# Reading a nanobody interface on a cupin protein

The starting design is a nanobody (VHH) modelled against a cupin domain-containing protein from Hyphomicrobium sp. All structures and binding effects described here are computed, not measured.

Target sequence: MNIHDVSTLLDAMPVAHVTPDMSEGDAIDCMRVLGTFQGCLMGLVHFHGQTGWERHAGGDEMLFILEGETELTQLTPDGEIQKTARKGDVVQIPAGVWHSQRTLSPVKLMFLTVSEGSEGRATRPTGP

Starting nanobody: EVQLVESGGGLVQAGGSLRLSCVASGITGDLILMAWYRQPPGNERDWVATIVLSTPFYADSVKGRFTVSRDNAKNTLYLQMNSLEPEDTATYYCWDYLRRIWGQGTLVTVSS

Here is the predicted structure of the unmutated complex.
Amino acid sequence: MNIHDVSTLLDAMPVAHVTPDMSEGDAIDCMRVLGTFQGCLMGLVHFHGQTGWERHAGGDEMLFILEGETELTQLTPDGEIQKTARKGDVVQIPAGVWHSQRTLSPVKLMFLTVSEGSEGRATRPTGP
Amino acid sequence: EVQLVESGGGLVQAGGSLRLSCVASGITGDLILMAWYRQPPGNERDWVATIVLSTPFYADSVKGRFTVSRDNAKNTLYLQMNSLEPEDTATYYCWDYLRRIWGQGTLVTVSS
């Protein structure tokens, strides 16, 4: 049986203060793993701050914002797109697209992420 | 009951190699997110490597020298350690993020 009390789990997770240059191990330690769904890692994070840049070549990423507000930045060939997501929003991030988050308030979210082809960088990527 | 048991530690000279194993018993389902940590004598436990499904991540101090891998058929996590240095001396532990359990550790001693 796979019922997850997401509200209780997130409420028990202290806010992780994230920075772009935090180690991959520290970033992974911020998450609470729930399992897998269709080959994606399914989990929870509770955080505040600025993430590094990430992309997932193996597939789209889903974020479900359960609390708080976050500014998402996506890189394009011609610059960048910024959009704000908040409680109740589902964010779909296309495969292979560099993105980052800057929280406007502490965020609780559930994610589905493909690990295959995933990369992270502390600084803004300079090319395709 | 779920247990993680590390093995493969020992004494090795600098420049040598070791392969650690972490066998998971009493589990239902696959190993999905697993890590290696190490605790040098008299120091805090440091992150070494994590495997997320099939994707590995490494601490900077071990990149290019260590390889983490997983065999789901055997419920076993591996750490291949090459070009060992005295600074790699530590007790090595595996960690299961989903089940939130540690192994008991295996000691690696690298002599100069």
């Amino acid at each position: 049986m796979n019922i997850h009390d997401v509200s209780t789990l997130l409420d028990a997770m202290p806010v992780a203060h994230v920075t772009p240059d935090m180690s991959e191990g520290d970033a992974i330690d911020c998450m609470r793993v729930l399992g897998t769904f269709q080959g994606c890692l399914m989990g929870l994070v509770h955080f505040h701050g600025q993430t590094g840049w990430e992309r997932h070549a193996g597939g789209d990423e889903m974020l479900f914002i359960l609390e708080g507000e976050t500014e998402l930045t996506q890189l394009t060939p011609d610059g960048e797109i910024q959009k704000t997501a908040r409680k109740g929003d589902v964010v779909q991030i296309p495969a292979g697209v560099w993105h980052s988050q800057r929280t406007l308030s502490p965020v609780k979210l559930m994610f589905l992420t493909v690990s295959e082809g995933s990369e992270g960088r502390a600084t803004r990527p300079t090319g395709p | 009951e779920v247990q993680l048991v590390e093995s493969g530690g020992g004494l090795v000279q600098a420049g040598g190699s070791l392969r650690l194993s972490c066998v998971a018993s009493g589990i239902t389902g696959d190993l999905i997110l697993m890590a290696w940590y190490r605790q040098p004598p008299g120091n805090e436990r440091d992150w070494v490597a994590t495997i997320v499904l099939s994707t590995p991540f490494y601490a900077d101090s071990v990149k290019g020298r260590f390889t983490v891998s997983r065999d789901n058929a055997k419920n076993t996590l591996y750490l291949q350690m090459n070009s060992l240095e005295p600074e790699d001396t530590a007790t090595y532990y595996c960690w299961d993020y989903l089940r939130r359990i540690w192994g008991q550790g295996t000691l690696v001693t690298v002599s100069s």

Residues are numbered sequentially along each chain, not by an antibody numbering scheme.

The nanobody's framework and CDR2 cover a target helix bearing Glu24, Gly25, Ile28 and Asp29. CDR1 and CDR3 meet a target strand running from Arg32 to Thr36, and CDR1 also reaches the target's Leu41. CDR2 forms hydrogen bonds with a target loop at Ser115 and Glu116.

Each variant is compared with the template, the best design so far. Substitutions always refer to the binder.

## 1. Leu53Trp

Does Leu53Trp leave the binder binding better or worse than the template?

Prediction: Worse. Leu53, in CDR2, only grazes the target's Thr36, Gly39, Cys40, Leu41 and Ser115. Tryptophan settles against Thr36, but binder residues 52 and 55 lose hydrogen bonds to the target's Ser115, and binder Ile32 leaves the target's Gly35. The bulky ring may push the loop out of position.

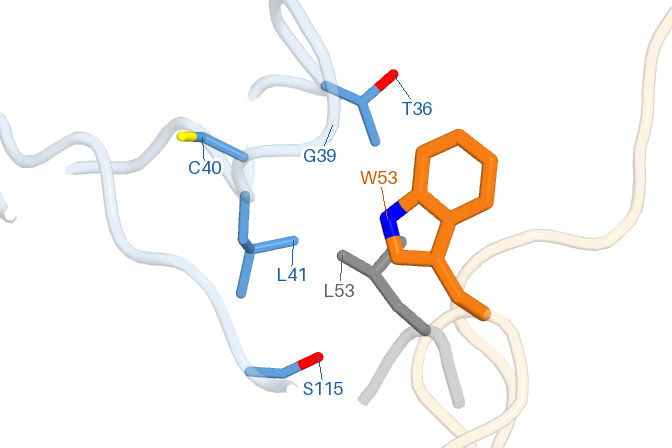
Leu53Trp near target Thr36, Leu41 and Ser115, with the old side chain gray, the new one orange and target residues blue. These views use one predicted model apiece and draw its polar contacts as dashes; the text goes by what most predictions agree on, which may be fewer bonds.

## 2. Leu98Ile and Arg100Lys

Is pairing Leu98Ile with Arg100Lys in CDR3 worth it?

Prediction: Probably not; binding is expected to fall. Leu98 lies against the target's Val33 and Leu34, whereas isoleucine keeps only Val33. Arg100 rests on the target's Arg32 despite their like charges, and lysine finds no lasting contact. Either loss could matter.

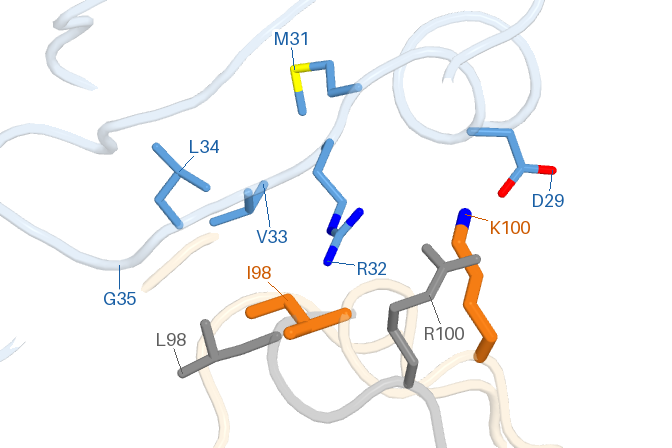
Leu98Ile and Arg100Lys beside target Arg32, Val33 and Leu34.

## 3. Phe57His and Arg100Glu

Do Phe57His and Arg100Glu cost anything in binding?

Prediction: Yes, some binding is lost. In CDR2, histidine keeps phenylalanine's contacts with the target's Glu24 and Ile28 and adds a hydrogen bond to Glu24. Glu100 replaces a like-charge pairing with a salt bridge to the target's Arg32. Both look favorable, so the contacts do not explain the result.

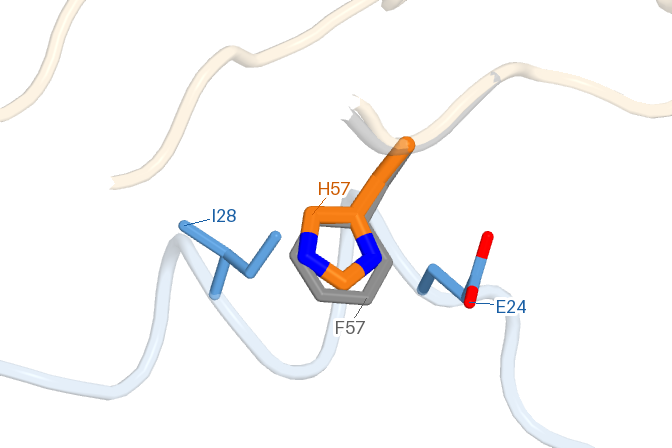
Phe57His beside target Glu24 and Ile28.

## 4. Tyr97Arg and Leu98Ala

Does the Tyr97Arg, Leu98Ala variant strengthen or weaken binding?

Prediction: It weakens it. Tyr97, in CDR3, covers the target's Ile28 and Asp29 and hydrogen-bonds to Asp29. Arginine bonds to the target backbone at Asp29 and Met31 but leaves Ile28. Alanine at 98 loses the target's Leu34 and hardly reaches its Val33. The pair gives up nonpolar contact, a plausible cause of the decline.

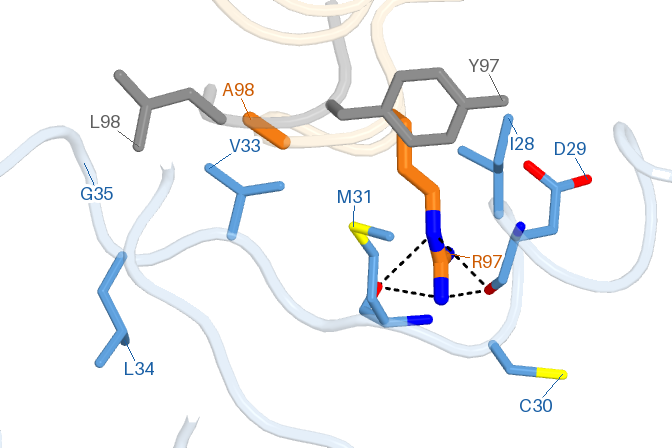
Tyr97Arg and Leu98Ala near target Ile28, Asp29, Met31, Val33 and Leu34.

## 5. Ser54Thr and Thr55Ile

Plainly, do Ser54Thr and Thr55Ile help or harm binding?

Prediction: They harm it severely. In the template's CDR2, Ser54 only brushes the target's Ser115, while Thr55 hydrogen-bonds to Ser115 and to the backbone of Ser115 and Glu116. The variant cannot be placed reliably on the target, so its contacts are unknown. Isoleucine has no hydroxyl, which makes the loss of Thr55's bonds a reasonable suspect.

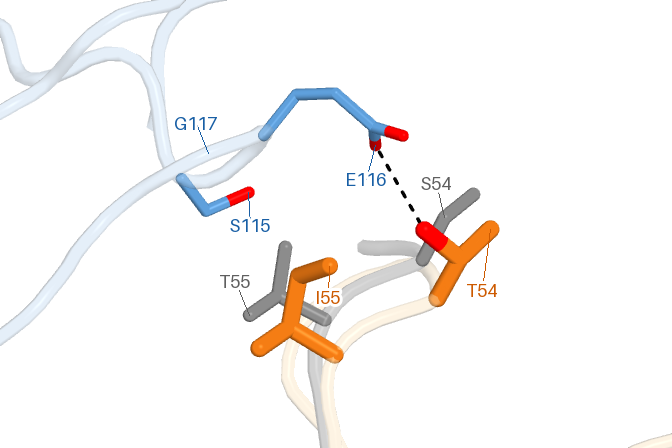
Ser54Thr and Thr55Ile by target Ser115, Glu116 and Gly117.

## 6. Leu33Asn and Leu98Met

Are Leu33Asn and Leu98Met bad news for binding?

Prediction: Yes, binding suffers. Binder Leu33, in CDR1, touches the target's Val33 and Leu41, and polar asparagine retains only Val33. Methionine at 98 merely skims the strand that leucine sits against. Binder Tyr37 and Tyr97 also lose their hydrogen bonds to the target's Asp29. The nonpolar fit seems to loosen, though neither substitution can be singled out.

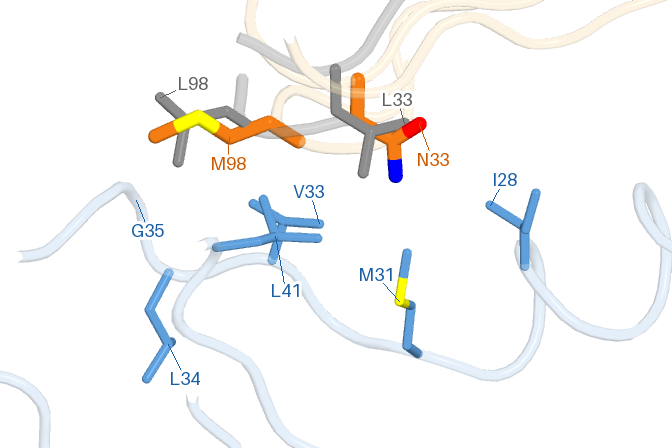
Leu33Asn and Leu98Met near target Val33, Leu34, Gly35 and Leu41.

## 7. Thr55Val and Leu98Ile

With Thr55Val and Leu98Ile, is binding better or worse than in the template?

Prediction: Worse. Valine resembles threonine in shape and still touches the target's Ser115, but without a hydroxyl it loses the hydrogen bonds to that loop. Binder Val52 also lets go of Ser115, and Ile98 again misses the target's Leu34. With both sites disturbed, valine's share of the loss is uncertain.

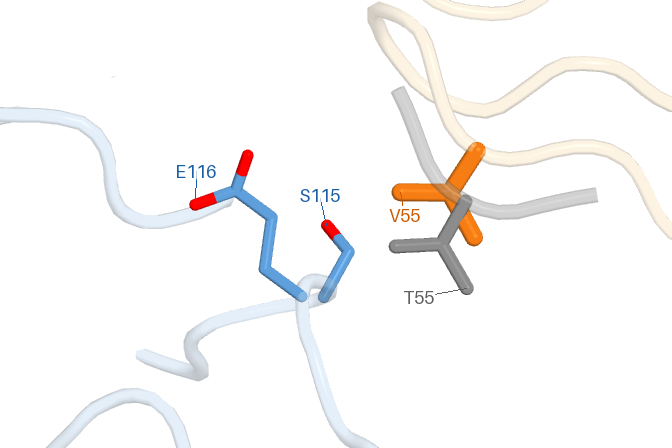
Thr55Val beside target Ser115 and Glu116.

## 8. Ile32Val

Is Ile32Val worth making?

Prediction: Not for binding; little change is expected. Ile32, in CDR1, lies over the target's Gly35 and Thr36. The shorter valine keeps only Thr36, which suggests that the Gly35 contact contributes little. The template retains isoleucine.

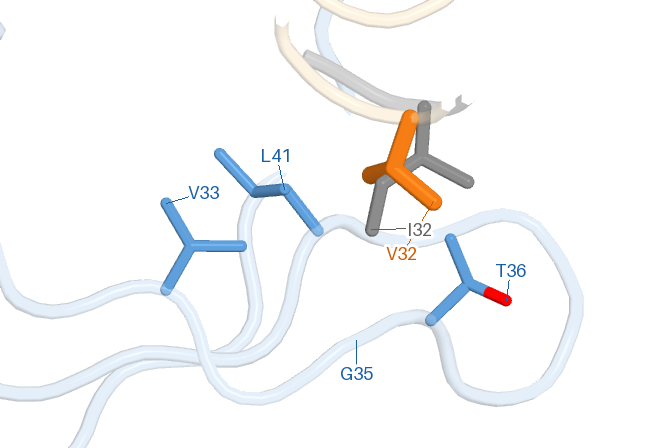
Ile32Val near target Gly35 and Thr36.

## 9. Tyr58Thr

Does Tyr58Thr carry a cost in binding?

Prediction: No, binding holds. Tyrosine and threonine at this CDR2 position both make only glancing contact with the target's Glu24, so the ring probably does little at the interface. With no gain, the template stays unchanged.

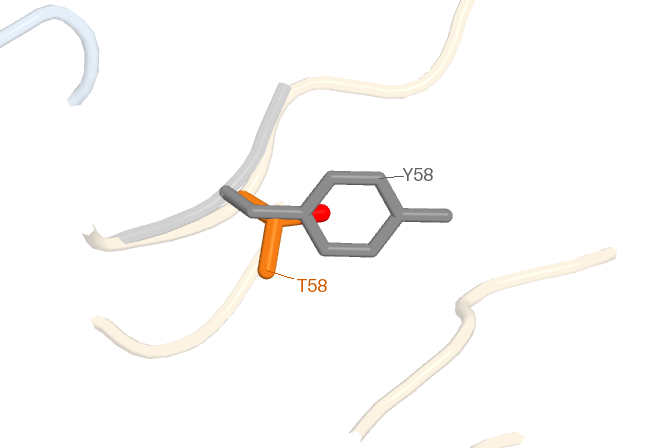
Tyr58Thr, with no target residue close enough to be drawn.

## 10. Tyr97Phe

Does Tyr97Phe make binding stronger or weaker?

Prediction: Neither; it stays about the same. Removing the hydroxyl ends the hydrogen bond to the target's Asp29, but the ring still covers Ile28 and Asp29 and now meets the target's Val33. The bond appears dispensable, or the added contact offsets it. Tyrosine stays.

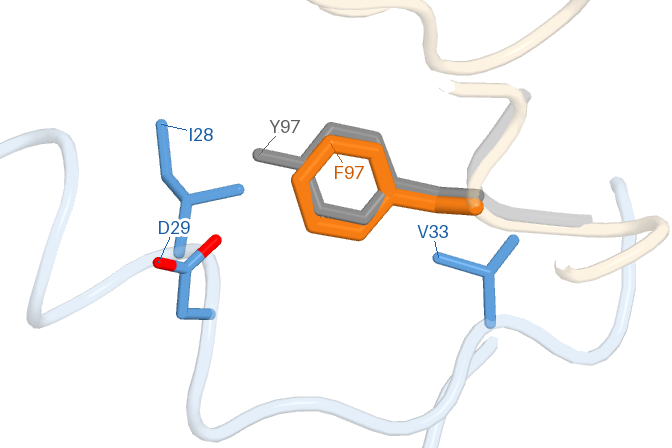
Tyr97Phe among target Ile28, Asp29 and Val33.

## 11. Leu98Ile

Does Leu98Ile on its own help or harm?

Prediction: It harms binding. Isoleucine keeps the target's Val33 but loses Leu34, and binder Ile32 slips off the target's Gly35. Isoleucine is the same size as leucine but branches nearer the backbone, so shape is the likely issue. This substitution could account for the declines in variants 2 and 7, leaving its partners' effects unresolved.

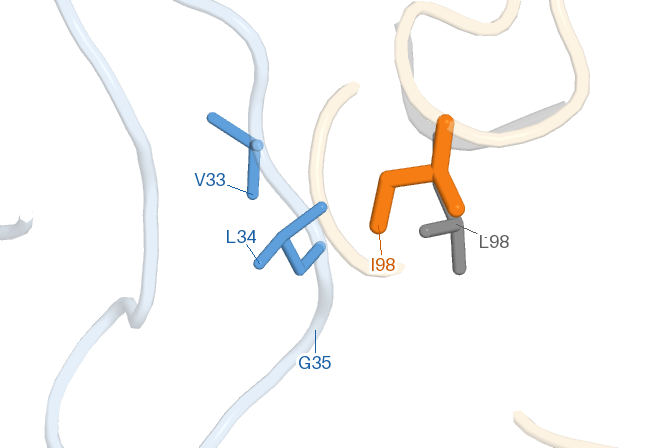
Leu98Ile against target Val33, Leu34 and Gly35.

## 12. Tyr97Arg

Is Tyr97Arg alone bad news for binding?

Prediction: Yes, binding drops. Arginine forms a salt bridge with the target's Asp29 and hydrogen-bonds to the backbone of Asp29 and Met31. However, it abandons the target's Ile28, and binder Leu98 loses the target's Leu34. Charged groups pay a price for shedding water, and these bonds apparently do not make up for the lost nonpolar contact.

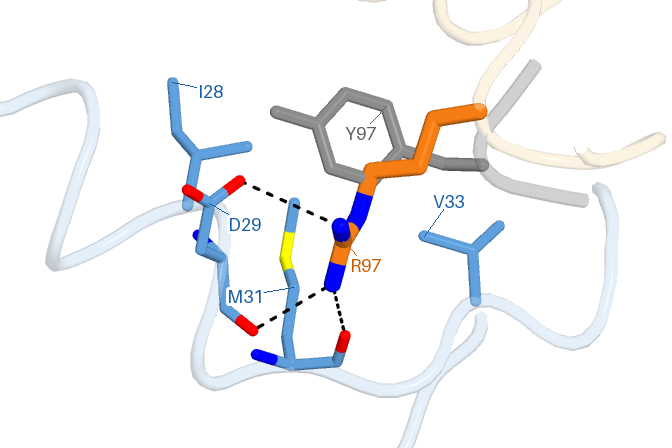
Tyr97Arg near target Ile28, Asp29 and Met31.

## 13. Tyr97Leu

Does Tyr97Leu leave binding better or worse?

Prediction: Neither; it looks about equal. Leucine covers the target's Ile28 and Asp29 without a ring or a hydrogen bond. Binder Leu98 loses the target's Leu34 here too, so that loss is not always costly. Tyrosine, phenylalanine and leucine all reach Ile28 while arginine does not, suggesting that this is the main job of position 97. The template is unchanged.

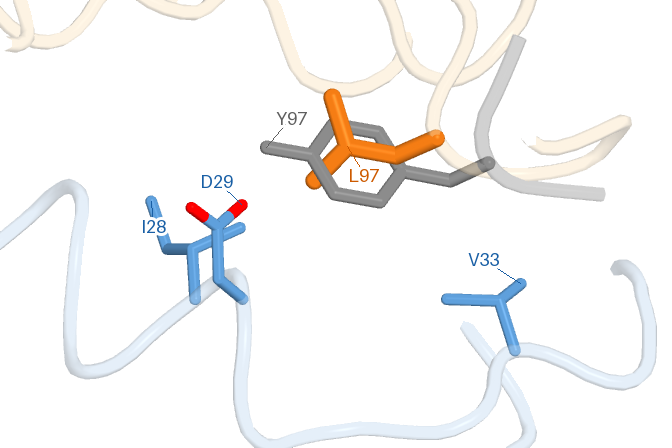
Tyr97Leu beside target Ile28, Asp29 and Val33.

## 14. Ser54Thr

Is Ser54Thr worthwhile by itself?

Prediction: Not for binding, which should stay about level. Like serine, threonine only brushes the target's Ser115, and it is not adopted. This points to Thr55Ile as the main problem in variant 5, although that substitution is not tested alone.

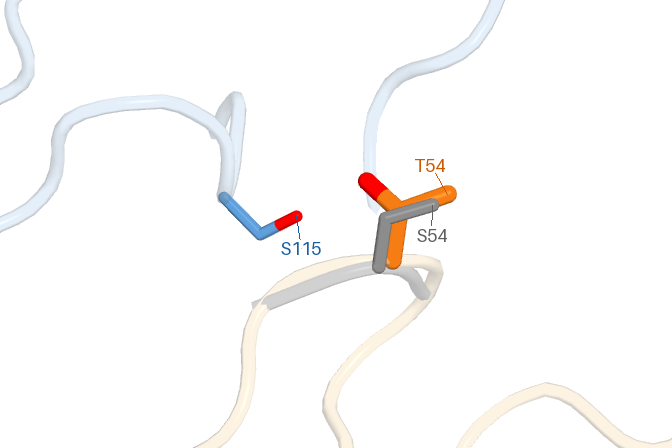
Ser54Thr near target Ser115.

## 15. Val52Met

Does Val52Met cost any binding?

Prediction: No, it gains binding. Val52, in CDR2, touches the target's Ser115 and hydrogen-bonds to it through the binder backbone. Methionine preserves both interactions and extends to the target's Ile28 and Leu41, while binder Leu33 also gains contact with Ile28. The longer, flexible side chain seems to fill nonpolar space that valine leaves open. This variant becomes the template.

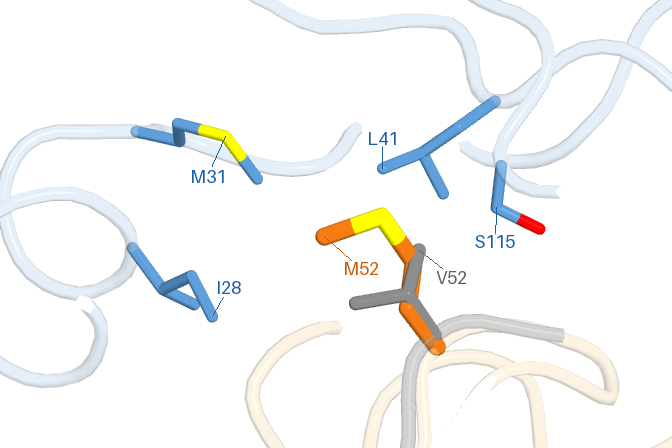
Val52Met among target Ile28, Met31, Leu41 and Ser115.

## 16. Leu33Val and Phe57Tyr

Do Leu33Val and Phe57Tyr strengthen or weaken binding of the Met52 template?

Prediction: They strengthen it. In this template, binder Leu33 touches the target's Ile28 and Val33; valine keeps Val33 and trades Ile28 for Leu41. Tyr57 lies against the target's Glu24 and Ile28, as phenylalanine does. Binder Met52 now reaches the target's Met31, and binder Tyr97 meets the target's Val33. The smaller residue at 33 may let its neighbors settle closer, but neither substitution is isolated. Both are carried forward.

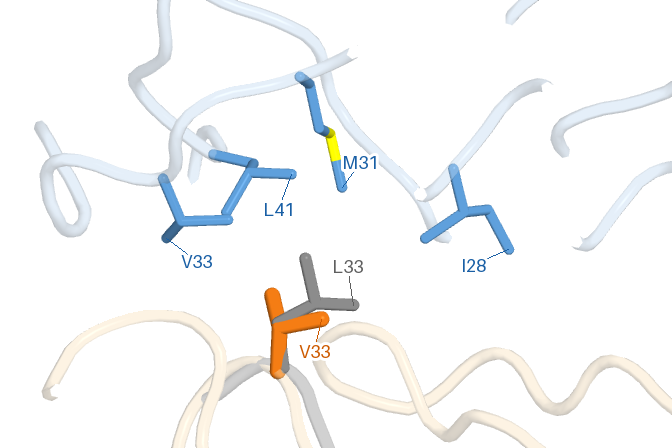
Leu33Val near target Ile28, Met31, Val33 and Leu41.

## The resulting design

The best design combines Leu33Val, Val52Met and Phe57Tyr. It is predicted to bind far better than the starting nanobody, and its interface is modelled with confidence.

Final nanobody: EVQLVESGGGLVQAGGSLRLSCVASGITGDLIVMAWYRQPPGNERDWVATIMLSTPYYADSVKGRFTVSRDNAKNTLYLQMNSLEPEDTATYYCWDYLRRIWGQGTLVTVSS

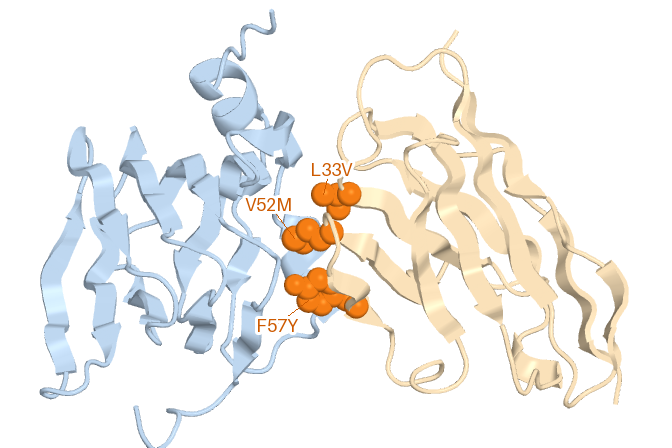
The whole final complex, with the target pale blue, the binder pale orange and side chains that differ from the start as orange spheres.

## What this target wants from a binder

The predictions favor close nonpolar coverage of the target's Ile28, Met31, Val33, Leu34 and Leu41. On the binder, that means a long, flexible methionine at 52, leucine at 98, and tyrosine, phenylalanine or leucine at 97. Valine at 33 and tyrosine at 57 are favored as a pair.

Around this core, the favored designs keep Thr55's hydroxyl and the backbone of residue 52 bonded to the target's Ser115. Binder Tyr37 bonds to the target's Asp29, and binder Trp47 and Thr50 rest on the helix, though none of these is varied. Binder positions 32, 54 and 58 tolerate the substitutions tried.

The predictions argue against tryptophan at 53, arginine at 97 and isoleucine at 98. Removing the hydroxyl at 55, placing asparagine at 33 and replacing Arg100 also look risky, but only on evidence from paired substitutions. On this surface, a new salt bridge is no assurance of better predicted binding; the gains accompany a fuller nonpolar fit that keeps the binder bonded to Ser115.